A tyrosine on a helix of the bacterial UPF0102 protein A2341_10860 marks the site studied here, where that helix runs beside an exposed strand edge. This protein is the target, and the binder is a 64-residue minibinder.

Target sequence: MRETTTRRGQRAESLAATYLEGLGYRIVARNFHARGGEIDIIAFDGEVLCFVEVRSRQGVKFGTPLETIDRRKIRRVATAARSYLEKLERPWPRMRFDAVGIVMSVPPNIELVRDAFEAG

Starting binder sequence: MVLVEADEERRDRRRRVRYLTMTAAEFVAALRRAAREARRRGEDPRGYETVERRFKRLLREVAQ

Predicted starting complex, target first:
């Protein structure tokens, strides 16, 4: 049975979440939606609250999945991050924006970029 | 639970960005090493083993 595009994205996100767990991240939310934005994975790396963008690409042709993250996407992630932080019942922790890129080759190649972009 | 850091990190000169790149096979091997080291130290390896099992299942699903 061939996968749909939506199902492929969900599998890439699941790979990313499991990869981050293996690196010691603690996942606290997935697919967080807020008005004007969304975040694929929210996780702690130690005491740092990370908002993680997941990108994937088929094949091994030139370019990484993380070559560019455009300004519109950065704004949407920042909007959702603010919404998440405003709902916390604790003081706001240190925060960071990370990215995971997955090339869906056989076997996949996974890249994590810590502090991949800034929202301000 | 913490994996061994990748052998390399890349830095954007201005942002000090850290890169970690692994193939799926390298990641699985790293989890196996971490579990073995935990056992040798008398520590619980099951966190690494659980992540390995889950990751390999996901890889099979992607390959189909």
């Amino acid at each position: 049975m061939r996968e749909t595009t939506t199902r492929r994205g969900q599998r890439a996100e699941s790979l990313a979440a499991t990869y981050l767990e293996g690196l010691g991240y603690r996942i606290v939310a997935r697919n967080f939606h807020a008005r004007g934005g969304e975040i694929d994975i929210i996780a702690f790396d130690g005491e740092v609250l990370c908002f993680v963008e997941v990108r994937s690409r088929q094949g091994v042709k030139f370019g990484t999945p993380l070559e560019t993250i455009d300004r519109r996407k950065i704004r949407r992630v920042a909007t959702a991050a603010r919404s998440y932080l405003e709902k916390l019942e604790r003081p706001w922790p240190r925060m960071r924006f990370d990215a995971v890129g997955i090339v869906m080759s056989v076997p996949p190649n996974i890249e994590l970029v810590r502090d991949a972009f800034e929202a301000g | 639970m913490v994996l061994v850091e990748a052998d390399e990190e890349r830095r954007d000169r201005r942002r000090r960005v850290r890169y970690l790149t692994m193939t799926a096979a390298e990641f699985v091997a790293a989890l196996r090493r971490a579990a073995r080291e935990a056992r040798r130290r008398g520590e619980d390896p099951r966190g690494y083993e659980t992540v390995e099992r889950r990751f390999k299942r996901l890889l099979r699903e992607v390959a189909q």

All structures and outcomes come from computation, and none has been confirmed by experiment.

In the starting model, the binder's strand and the loop before it form backbone hydrogen bonds with target Ile110, Leu112 and Arg114. Binder Met22 and Phe27 meet the tyrosine, target Tyr19, while the binder's third helix lies along the target helix from Arg11 to Gly22. Every edit is made in the binder and compared with the reference, the best design so far, which is initially the starting sequence.

## Trial 1: tyrosine at position 51

With p.Val51Tyr, predicted affinity for the target worsens sharply. Binder Val51, in the third helix, only grazes target Thr18, Glu21 and Gly22, and the tyrosine variant cannot be placed reliably on the target. A large ring may not fit where the helices approach each other.

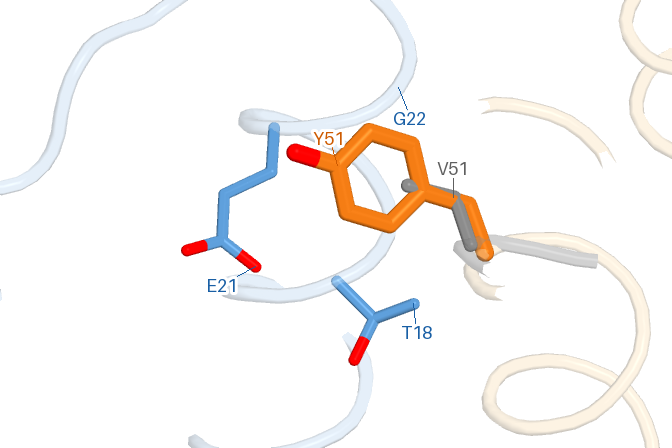
The p.Val51Tyr edit beside target Thr18, Glu21 and Gly22, with the old side chain gray, the new one orange and target residues blue. Each close-up shows one of several predicted models, with close polar atoms joined by dashes; some don't hold up in repeat predictions, and the text doesn't count them.

## Trial 2: serine at position 51

For p.Val51Ser, the affinity prediction is a steep decline from the reference. Again no dependable complex emerges. Serine is small, so bulk cannot explain both results. Despite its light contact, this position probably needs a compact nonpolar side chain, either for the interface or for the binder's fold.

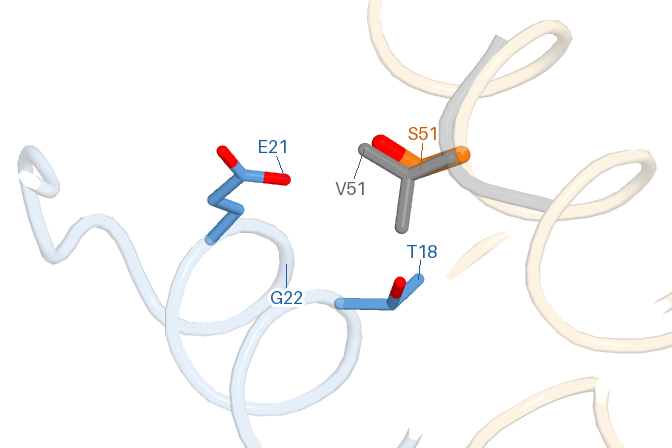
The p.Val51Ser edit beside target Thr18, Glu21 and Gly22.

## Trial 3: lysine at position 2

What p.Val2Lys produces is weaker predicted binding. Binder Val2, in the N-terminal loop, has no consistent contact with the target, while lysine brushes target Leu23. A charged group is a poor partner for leucine, but so faint a contact does not clearly explain the decline.

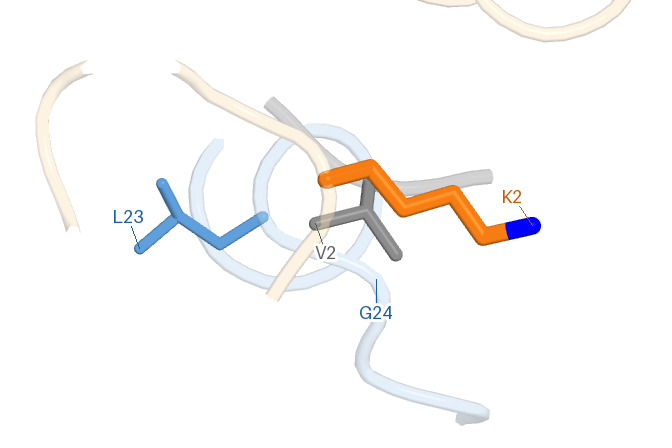
The p.Val2Lys edit near target Leu23 and Gly24.

## Trial 4: serine at position 2

If p.Val2Ser were made, binding would be expected to suffer severely. The variant's position on the target is uncertain, although valine has no steady contact to lose. Both polar replacements fare poorly, which suggests that Val2 helps organize the binder itself.

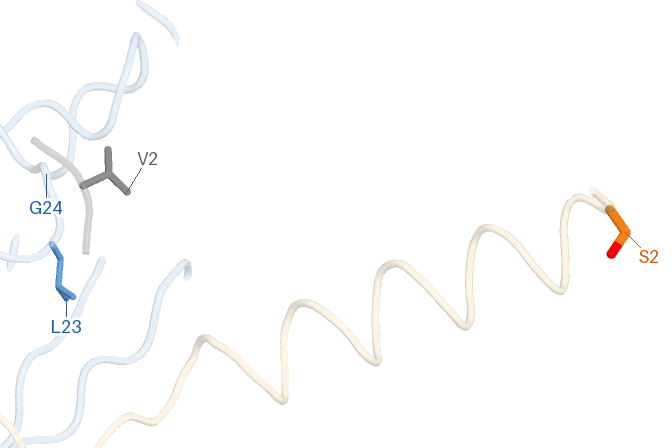
The p.Val2Ser variant laid onto the reference pose, near target Leu23 and Gly24.

## Trial 5: positions 18 and 54

With p.Arg18Gln/p.Arg54Ala, predicted affinity worsens greatly. In the reference, binder loop residue Arg18 forms a backbone hydrogen bond with target Arg114, bringing like charges close together. Binder Arg54, in the third helix, rests on target Thr18 and forms a salt bridge with Glu21.

The variant yields no trustworthy complex. Losing the salt bridge may outweigh any relief of repulsion, but the two edits cannot be separated here.

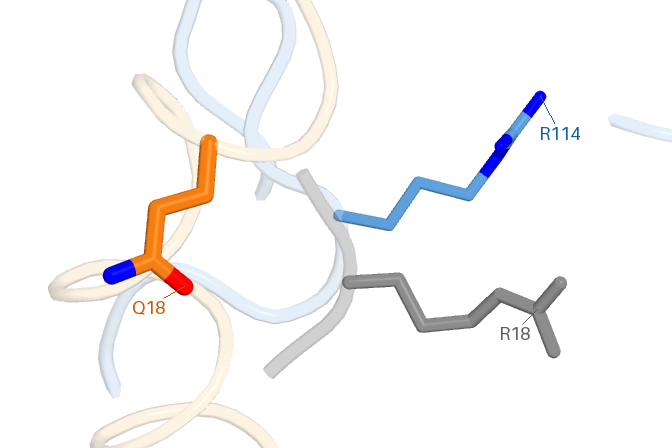
The p.Arg18Gln edit near target Arg114, with the variant laid onto the reference pose.

## Trial 6: positions 58 and 62

For p.Leu58Met/p.Val62Ile, the affinity prediction is a decline from the reference. Both positions lie in the binder's third helix. Met58 keeps leucine's contacts with target Ser14 and Leu15 and also reaches Thr18. Ile62 keeps valine's contacts with target Leu15 and Met104 but loses Arg11.

Elsewhere, binder Met22 leaves target Tyr19, and binder Ala24 loses its backbone hydrogen bond to target Pro108. Together, the new side chains may shift how the binder sits.

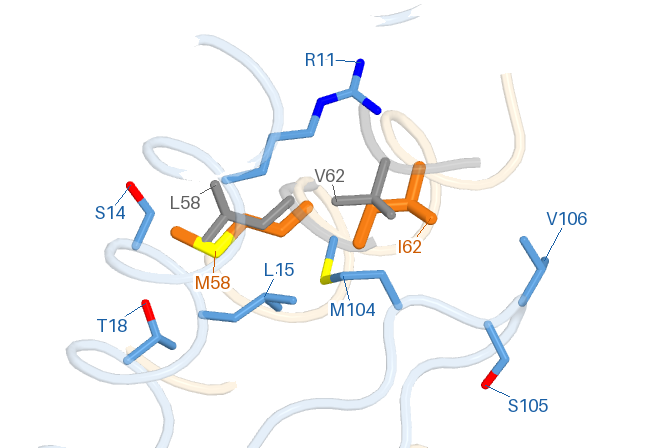
The p.Leu58Met/p.Val62Ile edits among target Arg11, Ser14, Leu15, Thr18 and Met104.

## Trial 7: glutamate at position 15

What p.Arg15Glu produces is weaker modelled binding. This position in the binder's first helix has no steady contact with the target before or after the charge reversal, so the contacts do not account for the result.

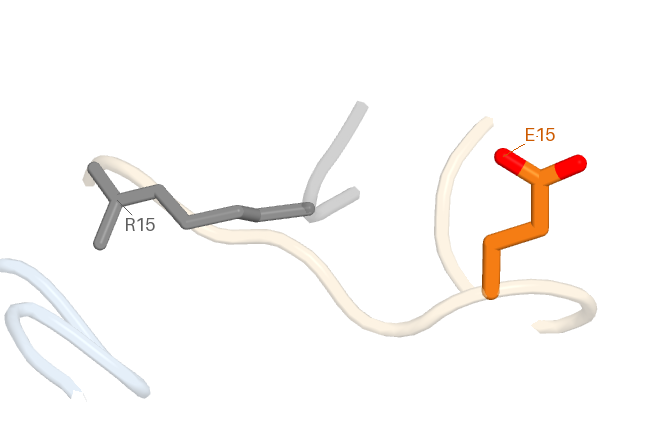
The p.Arg15Glu edit, with the old binder laid onto the new pose and no target residue close enough to be drawn.

## Trial 8: leucine at position 54

If p.Arg54Leu were made, binding would be expected to weaken greatly. No reliable bound arrangement is found. Leucine could in principle cover target Thr18 as arginine does, but it cannot form the salt bridge with Glu21. This result and the earlier alanine-containing variant both point to a need for positive charge here.

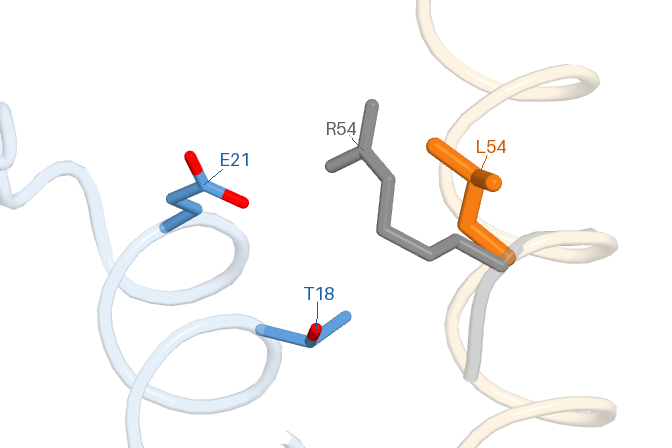
The p.Arg54Leu variant laid onto the reference pose, beside target Thr18 and Glu21.

## Trial 9: tyrosine at position 22

With p.Met22Tyr, predicted affinity worsens sharply. Binder Met22, in the strand, lays its side chain against target Tyr19 and bonds through its backbone to target Ile110. The variant has no well-defined placement, possibly because a rigid ring cannot follow a space that flexible methionine fits.

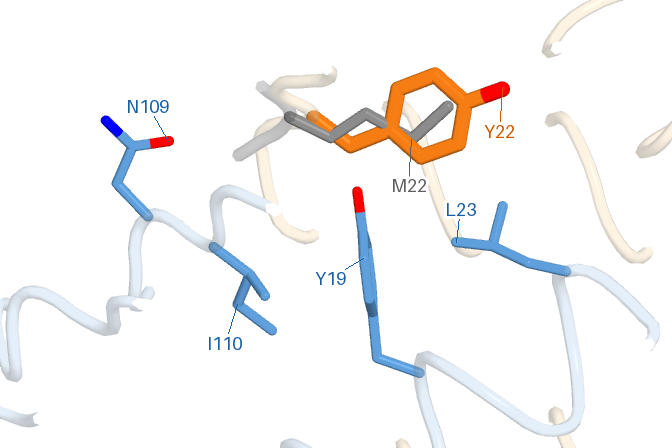
The p.Met22Tyr edit among target Tyr19, Leu23, Asn109 and Ile110.

## Trial 10: positions 22 and 58

For p.Met22Ala/p.Leu58Phe, the affinity prediction is a large decline, and the modelled complex is unreliable. Alanine removes most of the side chain that meets target Tyr19, while phenylalanine adds bulk where leucine meets target Ser14 and Leu15. A gap at one position, crowding at the other, or both could be responsible.

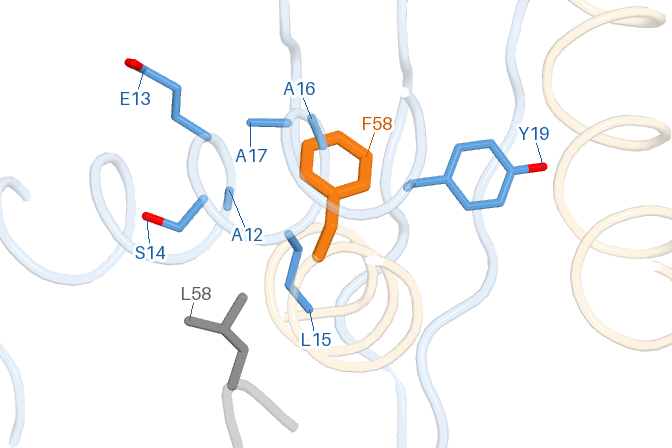
The p.Leu58Phe edit near target Ser14, Leu15 and Tyr19, with the variant laid onto the reference pose.

## Trial 11: positions 1 and 20

What p.Met1Tyr/p.Leu20Pro produces is far weaker predicted binding. Binder Met1 makes no steady target contact, whereas Leu20, in the strand, touches target Leu23 and pairs through its backbone with Leu112. The variant does not settle convincingly on the target. Proline lacks an amide hydrogen and distorts strands, making it the likelier cause, although neither edit is tested alone.

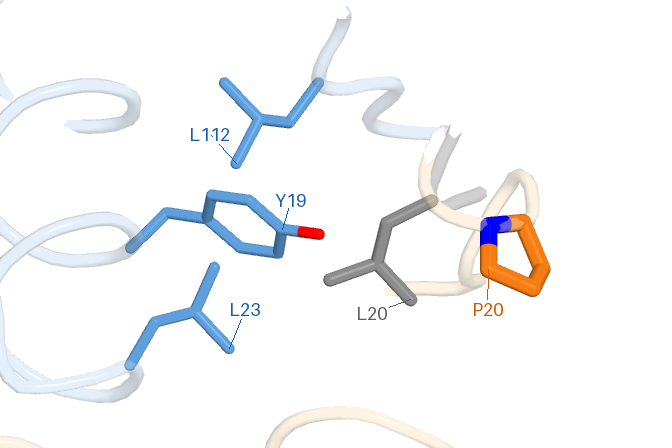
The p.Leu20Pro edit among target Tyr19, Leu23 and Leu112.

## Trial 12: lysine at position 18

If p.Arg18Lys were made, binding would be expected to improve. Lysine keeps the backbone pairing with target Arg114, gains contact with Val113, and forms hydrogen bonds to the backbone of Arg114 and Asp115. The close approach of like charges disappears. Since lysine is also positive, the gain probably reflects better placement of the charge. This variant becomes the reference.

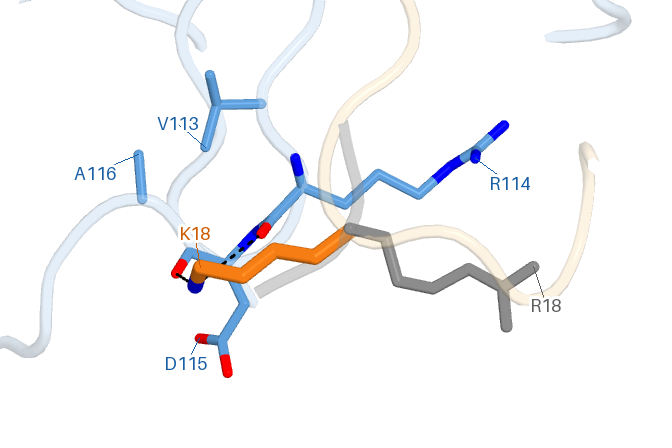
The p.Arg18Lys edit beside target Val113, Arg114 and Asp115.

## Trial 13: phenylalanine at position 22

With p.Met22Phe, predicted affinity worsens greatly. Phenylalanine keeps the backbone bond to target Ile110 and touches Tyr19, a contact methionine lacks in the current reference. However, binder Val17 loses a backbone hydrogen bond to target Arg114. As with tyrosine, the ring may be too bulky or rigid to let the strand lie well. The reference keeps Met22.

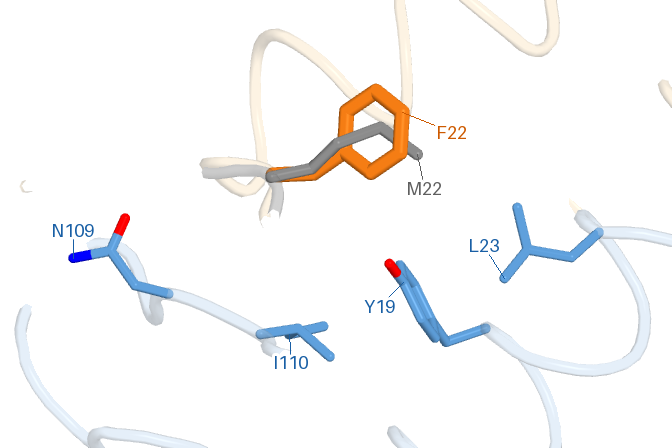
The p.Met22Phe edit among target Tyr19, Leu23, Asn109 and Ile110.

## Trial 14: positions 19 and 54

For p.Tyr19Ser/p.Arg54Lys, the affinity prediction is an improvement over the reference. In the binder's strand, Ser19 exchanges tyrosine's contact with target Val113 for a hydrogen bond to Glu111. Lys54 preserves both the contact with target Thr18 and the salt bridge with Glu21, consistent with a need for positive charge.

Binder Lys18 loses its side-chain hydrogen bonds to the backbone of target Arg114 and Asp115, so these seem dispensable. The new serine bond may contribute, but neither edit can take sole credit. Both are carried forward.

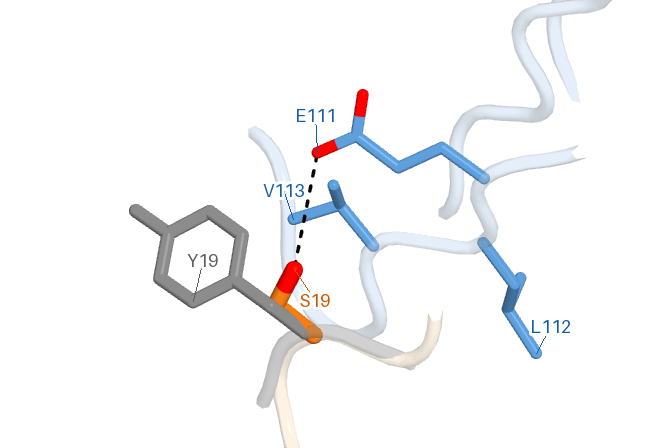
The p.Tyr19Ser edit beside target Glu111, Leu112 and Val113.

## Trial 15: alanine at position 21

What p.Thr21Ala produces is much weaker computed binding. This binder strand position touches target Glu111 both before and after the edit, so the contacts leave the loss unexplained. Threonine's branched side chain favors strand geometry more than alanine does, and it may steady the backbone pairing on either side. Thr21 stays.

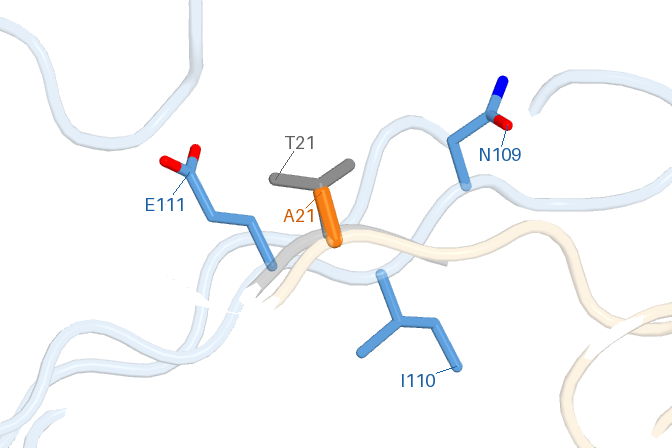
The p.Thr21Ala edit near target Asn109, Ile110 and Glu111.

## Trial 16: aspartate at position 25

If p.Ala25Asp were made, binding would be expected to strengthen. Binder Ala25, early in the second helix, has no steady target contact, whereas aspartate reaches target Pro107. The added contact may help, as may the tendency of aspartate to stabilize the start of a helix. The edit joins the reference.

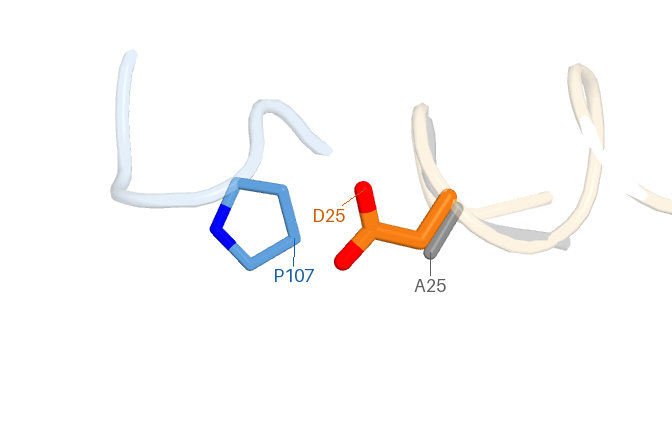
The p.Ala25Asp edit beside target Pro107.

## The resulting design

The best design overall carries p.Arg18Lys/p.Tyr19Ser/p.Ala25Asp/p.Arg54Lys. Its predicted binding is far better than that of the starting design, and its interface is modelled with confidence.

Final binder sequence: MVLVEADEERRDRRRRVKSLTMTADEFVAALRRAAREARRRGEDPRGYETVERKFKRLLREVAQ

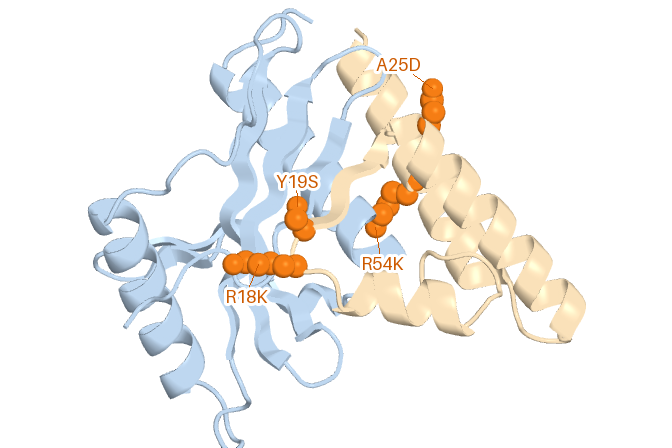
The whole final complex, with the target pale blue, the binder pale orange and the side chains that differ from the start as orange spheres.

## What the predictions favor

Along the target's strand edge, the predictions favor unbroken backbone pairing, from binder Lys18, Leu20, Met22 and Ala24 to target Arg114, Leu112, Ile110 and Pro108, respectively. They prefer lysine to arginine at binder position 18, threonine to alanine at 21, and aspartate to alanine at 25. Serine at 19 offers a hydrogen bond to target Glu111, although its benefit is seen only together with Lys54.

Along the target helix, they favor closely fitted nonpolar side chains. Binder Met22 and Phe27 cover target Tyr19, and compact Val51 sits against target Glu21 and Gly22. Binder Phe55, Leu58, Leu59 and Val62 surround target Leu15, though the two phenylalanines and Leu59 are never varied. Binder position 54 appears to need a long, positive side chain that spans target Thr18 and reaches Glu21.

The changes to avoid, on these predictions, are aromatic rings at binder positions 22 and 51, serine at 51, an uncharged residue at 54 and, probably, proline in the strand or reshaping of 58 and 62. Even away from the steady contacts, the predictions disfavor polar residues at binder position 2 and glutamate at 15.